# An antibody Fv against a CDGSH iron-sulfur domain protein

The starting design was an antibody Fv modelled against a CDGSH iron-sulfur domain-containing protein from Adhaeribacter. It sat across several target loops and the neighboring strands, with the heavy chain making most of the contact. Nothing here was measured: every structure and every effect on binding is a prediction.

Target sequence: MAKTKLTVNNNGSLRIEGEFEIVDAQGNVYGLGGRELVSICRCGLSKNKPFCDGSHKGHFEHNAVAFDLPERKA

Starting design: VH: QVQLQESGPELVKPGASVKISCKASGYTFTFYSMSWVKQSNGKSLEWIGIIAAGNGITNYNQKFKGKATLTVDQASSTAYMQLNSLTSEDSAVYYCVREDFLDPYQPYWGQGTTLTVSS VL: DIVLTQSPSSIYASLGERVTLTCKASQDVNKNVNWFQQKPGKSPKTLIYRASSLADGVPSRFSGGGSGQDYSLTISSLEFEDIGIYYCLQDYSVPDTFGGGTRLEIK

A model of the two together, with the target as the first chain:
């Protein structure tokens, strides 16, 4: 089974591709319209949260460079 | 079947304003953004700006601030671009472009509106 | 603004020939490059998005590649219907910017 991949786009969305479901807090599944790849809002401006609608363009800046979280204590 | 139908050709005098429309069908208008592009002399392309159809948030190329104003009418699924204080340098073909940020990200281009500014 | 430099400005090629167009960005655009075709008198048609993804309805003889500042569009076997002008576009940083185009002609 291929890993689900989440890509953090500079100045933009969080892209999800692979096998996944998106659920609300009650466990209800969002309909994806047949998509196997979706983009999630990171800017907070989308009217269709959690999905991206382009509101971020010119209004959200982030240079996303991967880093390690602190190690958990064993 | 995404369709973008732009308003017809415009012939206007310098100093006037014009409002170009882009009527969308075949998709849910409020989930997407519309950008606008100017093509001069059949080749030179410039991005004018973008409007999110769901909330009206805009961003403009600095070059076009004060020249262009982008709006939407959600009820009619129509995007508009108003161009003010027209000069001969505004003569061009103007395209609306449906941006798709939901992925797959595939812009869809309208047929273009020819604007001629002539004395 | 990010400058996109397309080369060559014109290509004259034979039917069935492999054709490669290039687009160089003035800075890293992280594969945020689209390619589109404009036939004479027609509106643009998207061919490739995100540097390498083929748009719906586009023949498989078209492919895209590259990373960083250097991107390419390849037509594996030129057909007569491929005549037109090809543009690259970056949508990484506002304002979006376009290359100057590469004109493709037969012979």
């Amino acid at each position: 089974m291929a890993k689900t991949k989440l890509t953090v786009n500079n100045n933009g969305s969080l892209r999800i591709e692979g096998e996944f479901e998106i659920v609300d807090a009650q466990g209800n599944v969002y309909g994806l319209g047949g998509r196997e790849l979706v983009s999630i809002c990171r800017c907070g401006l989308s009217k269709n949260k959690p999905f991206c609608d382009g509101s971020h363009k010119g209004h959200f800046e982030h240079n996303a460079v991967a880093f390690d979280l602190p190690e958990r204590k064993a | 079947q995404v369709q973008l139908q732009e308003s017809g050709p415009e012939l206007v005098k310098p100093g006037a304003s014009v409002k170009i429309s882009c009527k969308a069908s075949g998709y849910t208008f409020t989930f997407y953004s519309m950008s606008w592009v100017k093509q001069s002399n059949g080749k030179s392309l410039e991005w004018i700006g973008i409007i999110a159809a769901g909330n009206g948030i805009t961003n403009y190329n600095q070059k076009f601030k004060g020249k262009a104003t982008l709006t939407v009418d959600q009820a009619s699924s129509t995007a508009y671009m108003q161009l003010n204080s027209l000069t001969s340098e505004d003569s061009a073909v103007y395209y609306c472009v449906r941006e798709d940020f939901l992925d797959p990200y595939q812009p869809y281009w309208g047929q273009g509106t020819t604007l001629t500014v002539s004395s | 603004d990010i400058v996109l430099t397309q080369s060559p400005s014109s290509i004259y090629a034979s039917l069935g020939e492999r054709v490669t167009l290039t687009c160089k960005a003035s800075q890293d655009v992280n594969k945020n490059v689209n390619w589109f075709q404009q036939k004479p008198g027609k509106s643009p048609k998207t061919l490739i998005y995100r540097a390498s993804s083929l748009a719906d309805g586009v023949p498989s003889r078209f492919s895209g590649g590259g990373s960083g500042q250097d991107y390419s569009l390849t037509i594996s076997s030129l057909e007569f219907e491929d005549i037109g002008i090809y543009y690259c576009l970056q949508d990484y940083s506002v304002p979006d910017t376009f290359g100057g185009g590469t004109r493709l002609e037969i012979k």

Binder residues carry H: for the heavy chain or L: for the light chain, and target residues have no prefix. Numbering is sequential along each chain and follows no antibody scheme.

CDR-H3 lay at the center, with H:F101 against C52, G54 and H56, H:L102 against R35 and F51, and H:D103 beside L37 and S39. CDR-H1 reached R35, N48 and D53, while CDR-H2 covered L45, S55, K57 and H59. In the light chain, L:Y92 hydrogen-bonded to N10, L:D96 formed a salt bridge with K57, and L:R50 sat near the similarly charged R15.

## CDR-H3 and the neighboring CDR-H2

The short version for H:P104Q: better predicted binding than the starting design. The proline in CDR-H3 had made no lasting contact, whereas glutamine hydrogen-bonded to R15 and S39. Nearby, H:L102 gained backbone hydrogen bonds to S39, and H:D103 traded its S39 bond for a salt bridge with R35. Removing proline may have let the loop settle against the strand. This mutant became the baseline, the design on which further edits were made.

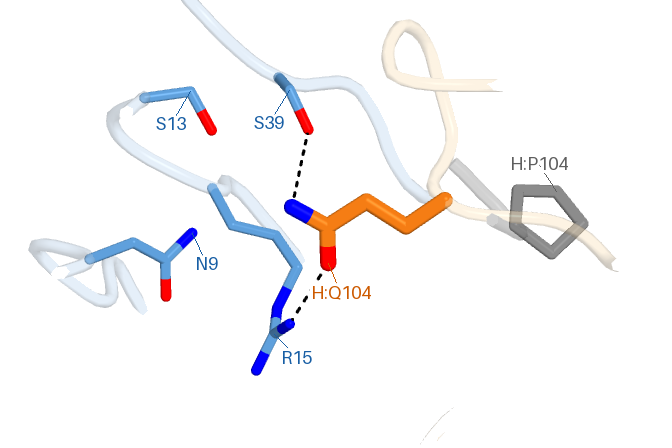
H:P104Q near N9, S13, R15 and S39, with the old side chain gray, the new one orange and target residues blue. Each close-up shows one of several predicted models, with close polar atoms joined by dashes; the text goes by what most predictions agree on, which may be fewer bonds.

The predicted affinity of the H:I57F and H:N59R mutant came out behind the baseline. In CDR-H2, phenylalanine kept the isoleucine's contact with L45 but lost H59, and arginine kept G58 but lost K57. A positive side chain may be unwelcome beside that lysine, though either edit could have been responsible.

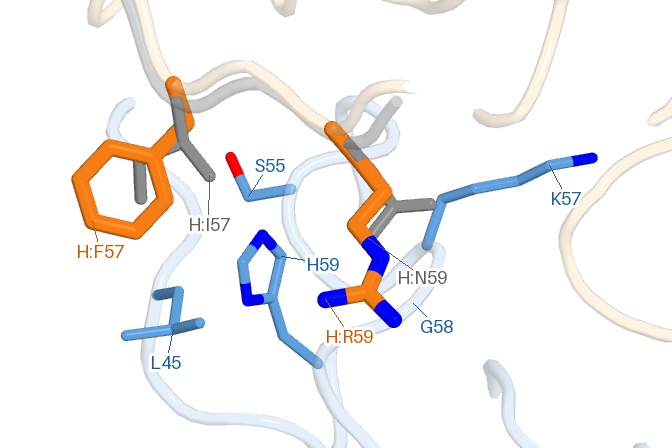
H:I57F and H:N59R with L45, S55, K57, G58 and H59.

In the presence of H:F101K, modelled binding appeared diminished. Lysine preserved the backbone bond to S39 and the packing against G54 and H56, but gave up packing with D53 and K57 and brought its charge close to K57. Repulsion and the loss of a flat ring probably both contributed.

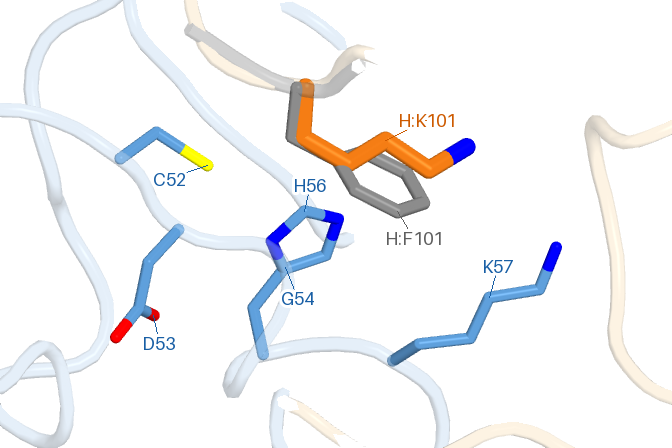
H:F101K beside C52, D53, G54, H56 and K57.

## CDR-H1 and the loops from N48 to K57

For H:F31Y, H:Y32T, H:I50V and H:L102H together, the prediction was worse binding. H:Y31 and H:V50 kept their predecessors' partners, N48 and K57, and H:T32 only grazed D53. Histidine touched more of the target than leucine had, but the main-chain pairing with S39 disappeared, as did the salt bridge from H:D103 to R35. A side chain can add contacts while the design as a whole loses ground.

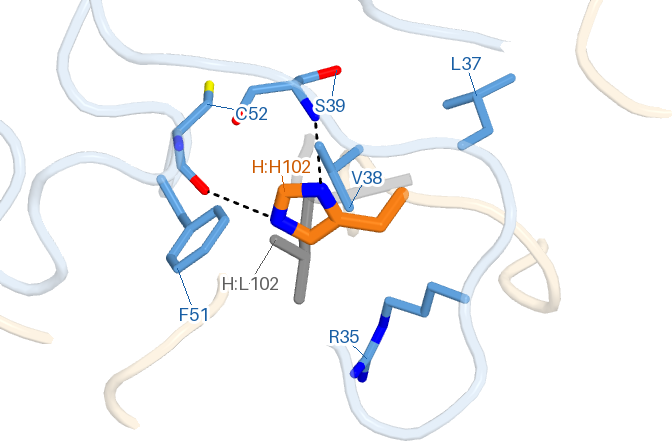
H:L102H among R35, L37, V38, S39, F51 and C52.

Set against the baseline, the computed affinity with H:T30S and H:F31Q came out about even. Glutamine lay against N48 as phenylalanine had, while serine lost the threonine's backbone bond to that residue. This edge of CDR-H1 seemed not to need an aromatic ring, but the edits were not kept.

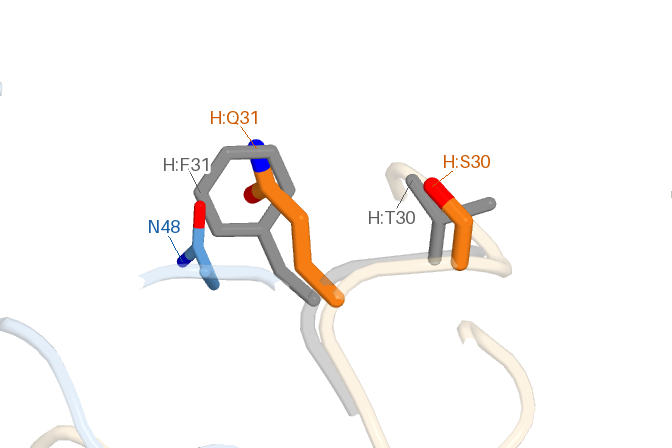
H:T30S and H:F31Q next to N48.

With H:F31G and H:I50Y present, predicted binding was greatly diminished. The original residues had rested on N48 and K57, but the mutant could not be placed reliably, so its contacts are unknown. Tyrosine may have crowded the space by K57, or glycine may have loosened CDR-H1.

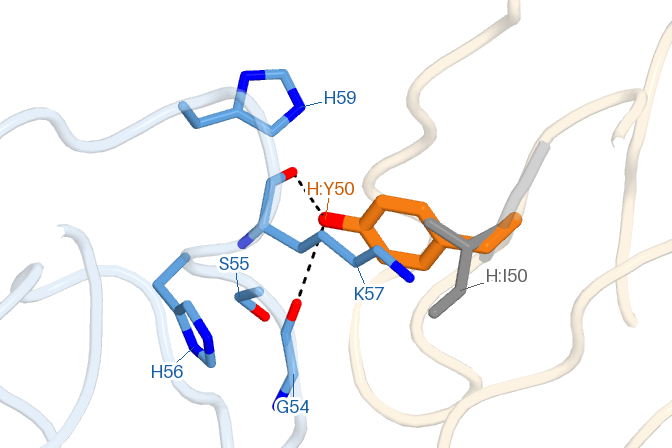
H:I50Y with G54, S55, H56, K57 and H59.

## The central aromatic site and its surroundings

In brief, H:N55S with H:F101Y gave better predicted binding. Serine kept the hydrogen bond to the target's S55 and lost the one to the L45 backbone. Tyrosine retained the S39 backbone bond and the packing on G54 and H56. Elsewhere, H:Y105 bonded to S13 and S39 as H:Q104 released R15 and S39, and H:N59 bonded to the G58 backbone. The benefit may have come from this wider rearrangement. Both edits entered the baseline.

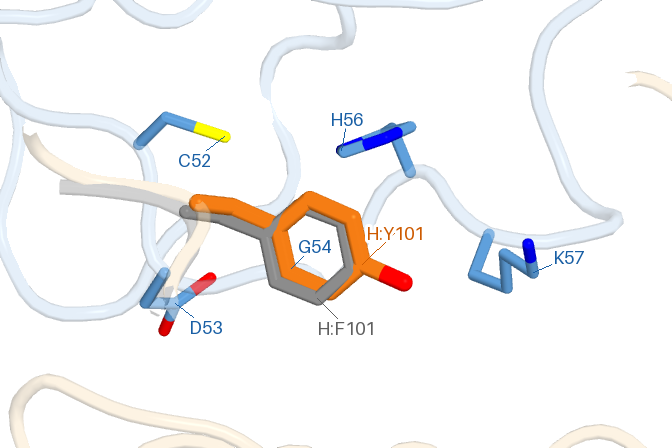
H:F101Y beside C52, D53, G54, H56 and K57.

The expected affinity of the mutant carrying H:I57V, H:Y101F, H:D103Y and L:Y92T fell behind that new baseline. Valine no longer reached L45, while phenylalanine still covered G54 and H56. H:Y103 replaced the R35 salt bridge with a hydrogen bond and left L37, and L:T92 lost N10. The cost could not be assigned to any one of these changes.

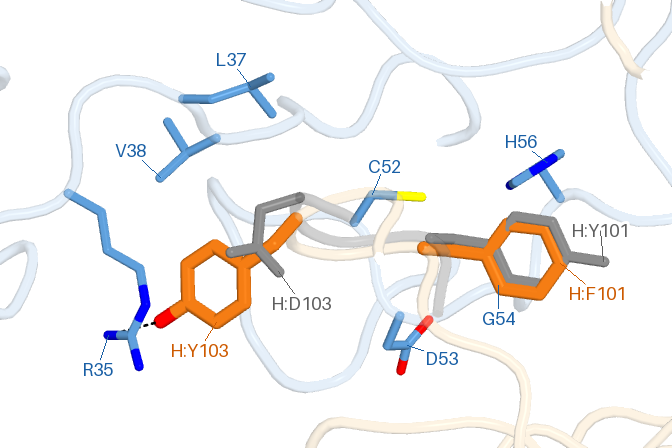
H:Y101F and H:D103Y with R35, L37, V38, G54 and H56.

In the presence of H:D103T and H:P107H, computed binding appeared essentially unaffected. Threonine packed against R35 and L37 without the aspartate's salt bridge, and neither H:P107 nor H:H107 held a target contact. The charge pair therefore looked dispensable. The baseline stayed as it was.

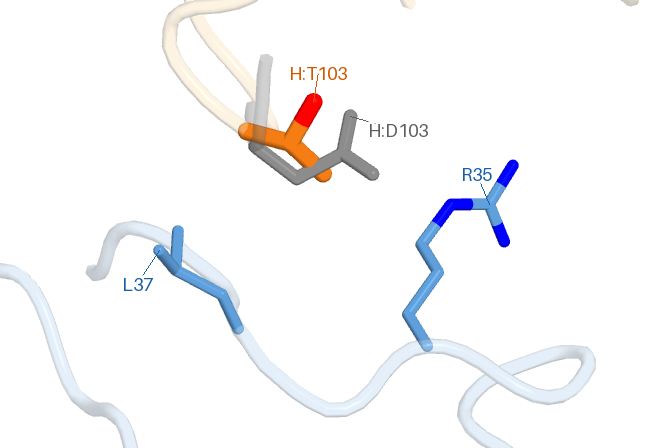
H:D103T against R35 and L37.

The short version for H:S33A with H:Y101H: likely no change in predicted binding. Alanine lost the serine's hydrogen bond to the D53 backbone. Histidine lost the S39 bond but still covered G54 and H56, and H:E99 gained a salt bridge with K57. A smaller aromatic ring seemed tolerable here, perhaps helped by that compensation. Neither edit was adopted from this mutant.

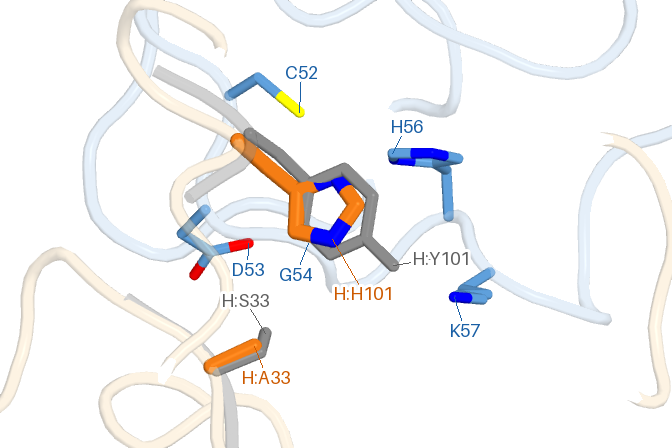
H:S33A and H:Y101H near C52, D53, G54, H56 and K57.

The modelled affinity of the H:Y32V mutant trailed the baseline. Tyrosine had reached from CDR-H1 to hydrogen-bond with R35, whereas valine, short and lacking a hydroxyl, merely brushed D53. H:Y105 also lost its bonds to S13 and S39, which suggests that H:Y32 may have helped position CDR-H3.

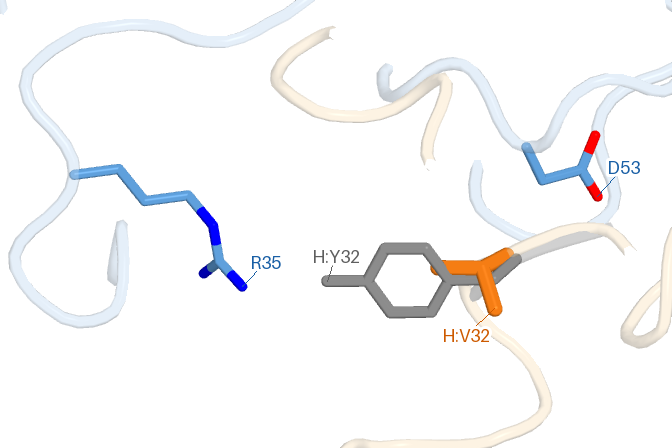
H:Y32V with R35 and D53.

With H:T28A, H:Y101H, H:Y105D and L:V94T, binding appeared weaker in the prediction. Heavy position 28 stayed out of contact, and histidine kept the tyrosine's partners. Aspartate, however, made none of the contacts H:Y105 had with S13, R15 and S39, and L:T94 kept K57 but lost G58. Since histidine had been tolerated earlier, those losses were the likelier causes.

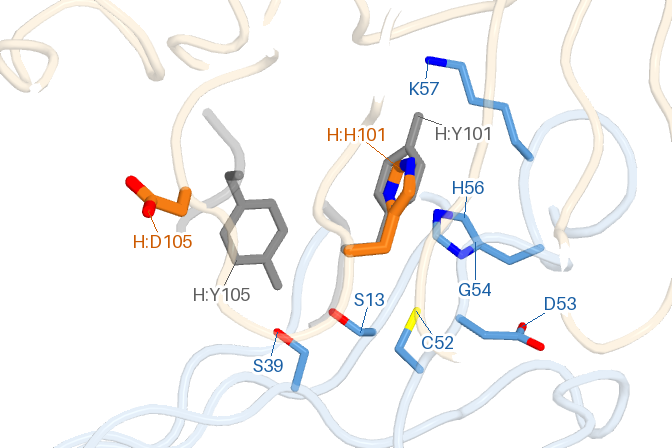
H:Y101H and H:Y105D with S13, S39, G54, H56 and K57.

## CDR-H2 and the rim of the interface

For H:F31S with H:S55N, the forecast was worse binding. Serine exchanged packing on N48 for a hydrogen bond, and H:T30 lost its own bond there. The restored asparagine regained the L45 backbone. Polar groups must shed water to pair, so these new bonds may not have repaid what was lost.

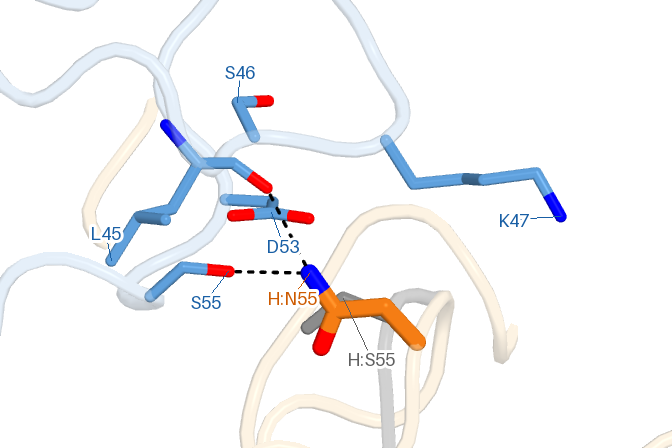
H:S55N near the target's L45, S46, K47, D53 and S55.

The predicted affinity with H:S33A, H:N59T, H:D103T and L:Y92E came out ahead of the baseline. H:T59 kept the packing on K57 and G58, and replaced the bond to G58 with bonds to H59 and the K57 backbone. Alanine gave up the D53 bond, H:T103 held R35 and L37 without a salt bridge, and L:E92 retained a hydrogen bond to N10. H:S33A and H:D103T had each appeared in neutral mutants, which points tentatively to H:N59T or L:Y92E. All four edits were carried forward.

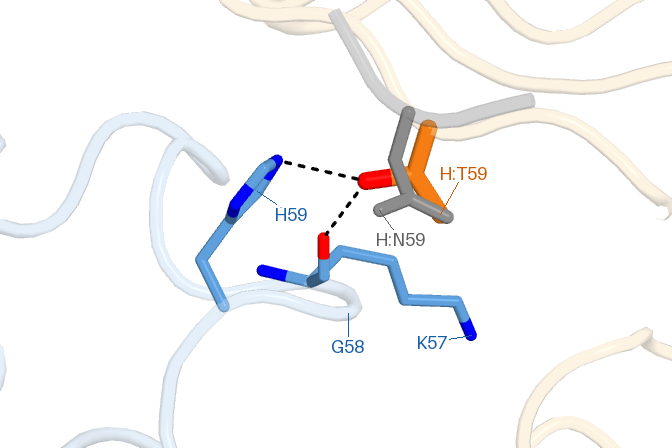
H:N59T beside the target's K57, G58 and H59.

In the presence of H:Y32V and H:I57Y, modelled binding appeared reduced. Valine lost the tyrosine's faint contact with R35, and H:T103 slipped off L37. H:Y57 touched L45 and H59 just as isoleucine had. Because H:Y32V had been unfavorable alone, it could account for this result without any penalty from H:I57Y.

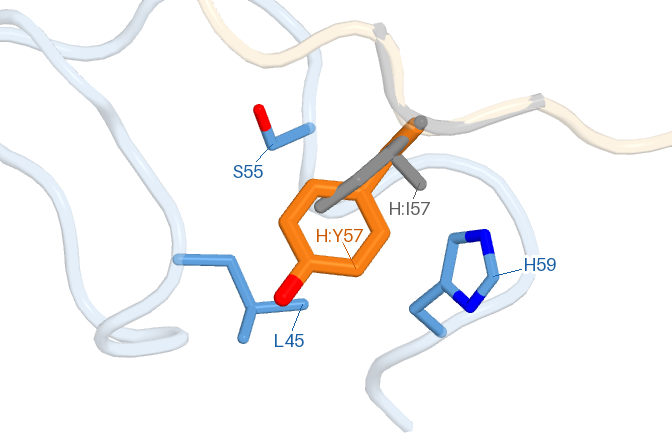
H:I57Y with L45, S55 and H59.

Put briefly, H:I57S with H:Y101V gave far worse predicted binding. Serine left L45 and H59 for the target's S55, while valine lost H56 and the backbone bond to S39. Shrinking both side chains probably removed useful packing from separate parts of the interface at once.

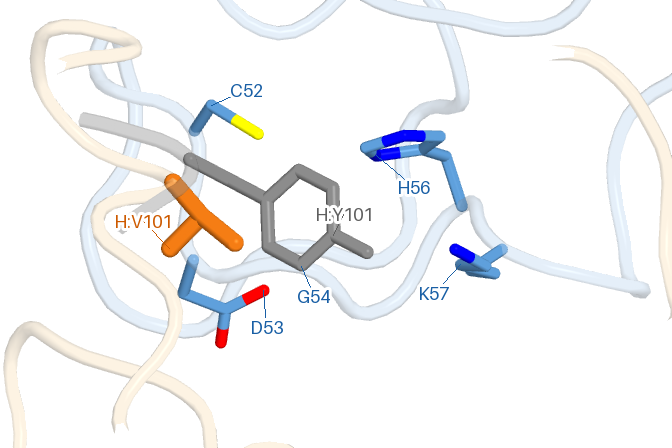
H:Y101V beside C52, D53, G54, H56 and K57.

## Around N10, R15 and S39

The computed affinity of the H:Q104M and L:N30L mutant was about level with the baseline. Methionine lost the glutamine's hydrogen bond to R15, while leucine in CDR-L1 packed against N10, which asparagine had only skimmed. The changes may have offset each other, or both may have mattered little. They were not retained.

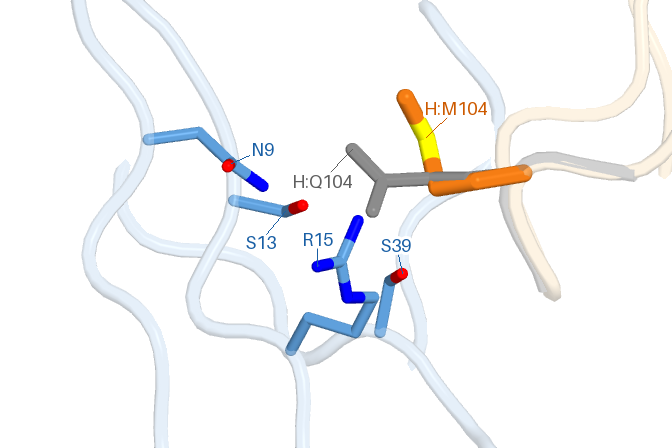
H:Q104M near N9, S13, R15 and S39.

With H:A52T, H:T59L, H:Y101F and H:L102T, predicted binding fell sharply. H:T52 added contact with G54, but H:L59, having no hydroxyl, lost the bonds to K57 and H59. H:F101 lost its backbone bond to S39, and H:T102 kept F51 but left R35. Light-chain bonds to K57 and N10 also vanished, suggesting a disturbance that spread beyond the edited sites.

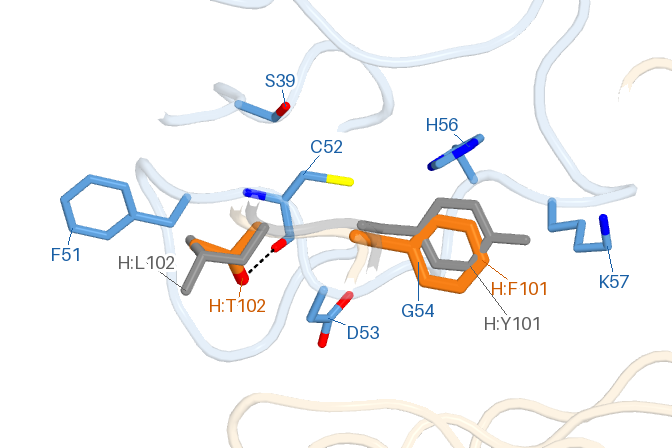
H:Y101F and H:L102T with S39, F51, C52, G54 and H56.

## The interface as a whole

The best design was the mutant that introduced H:S33A, H:N59T, H:D103T and L:Y92E, on top of H:P104Q, H:N55S and H:F101Y. Its predicted binding was far better than that of the starting design, and its interface was modelled with confidence.

Final design: VH: QVQLQESGPELVKPGASVKISCKASGYTFTFYAMSWVKQSNGKSLEWIGIIAAGSGITTYNQKFKGKATLTVDQASSTAYMQLNSLTSEDSAVYYCVREDYLTQYQPYWGQGTTLTVSS VL: DIVLTQSPSSIYASLGERVTLTCKASQDVNKNVNWFQQKPGKSPKTLIYRASSLADGVPSRFSGGGSGQDYSLTISSLEFEDIGIYYCLQDESVPDTFGGGTRLEIK

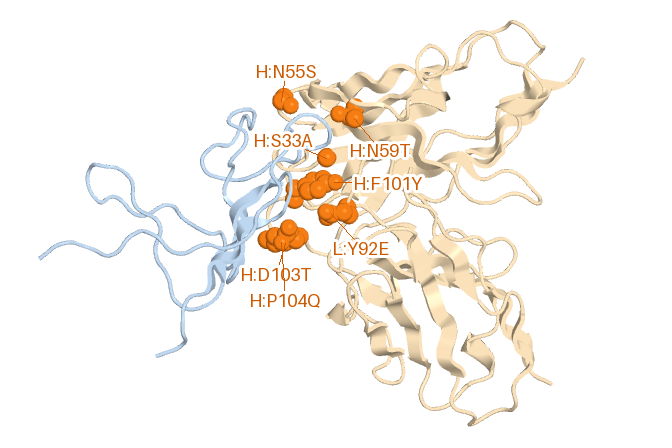
The final complex, with the target pale blue, the binder pale orange and side chains that differ from the start shown as orange spheres.

The predictions favor a CDR-H3 whose backbone bonds to S39, with an aromatic ring such as H:Y101 over G54 and H56, and H:L102 against R35 and F51. They prefer H:Q104 to proline, the only gain traced to a single edit, although methionine also seemed tolerated. Heavy position 103 appears to need packing on R35 and L37 more than a negative charge.

Around that center, they favor hydrophobic H:I57 spanning L45 and H59, a small hydrogen-bonding side chain such as H:T59, and tyrosine over valine at heavy position 32. The favored designs kept K57 among H:I50, L:V94 and the acidic L:D96, and gave N10 a hydrogen-bond partner at light position 92. The predictions argue against positive charge near K57 and, less certainly because the edits came in groups, against shrinking heavy positions 57 and 101, adding bulk at H:I50, or putting a polar residue in place of H:L102.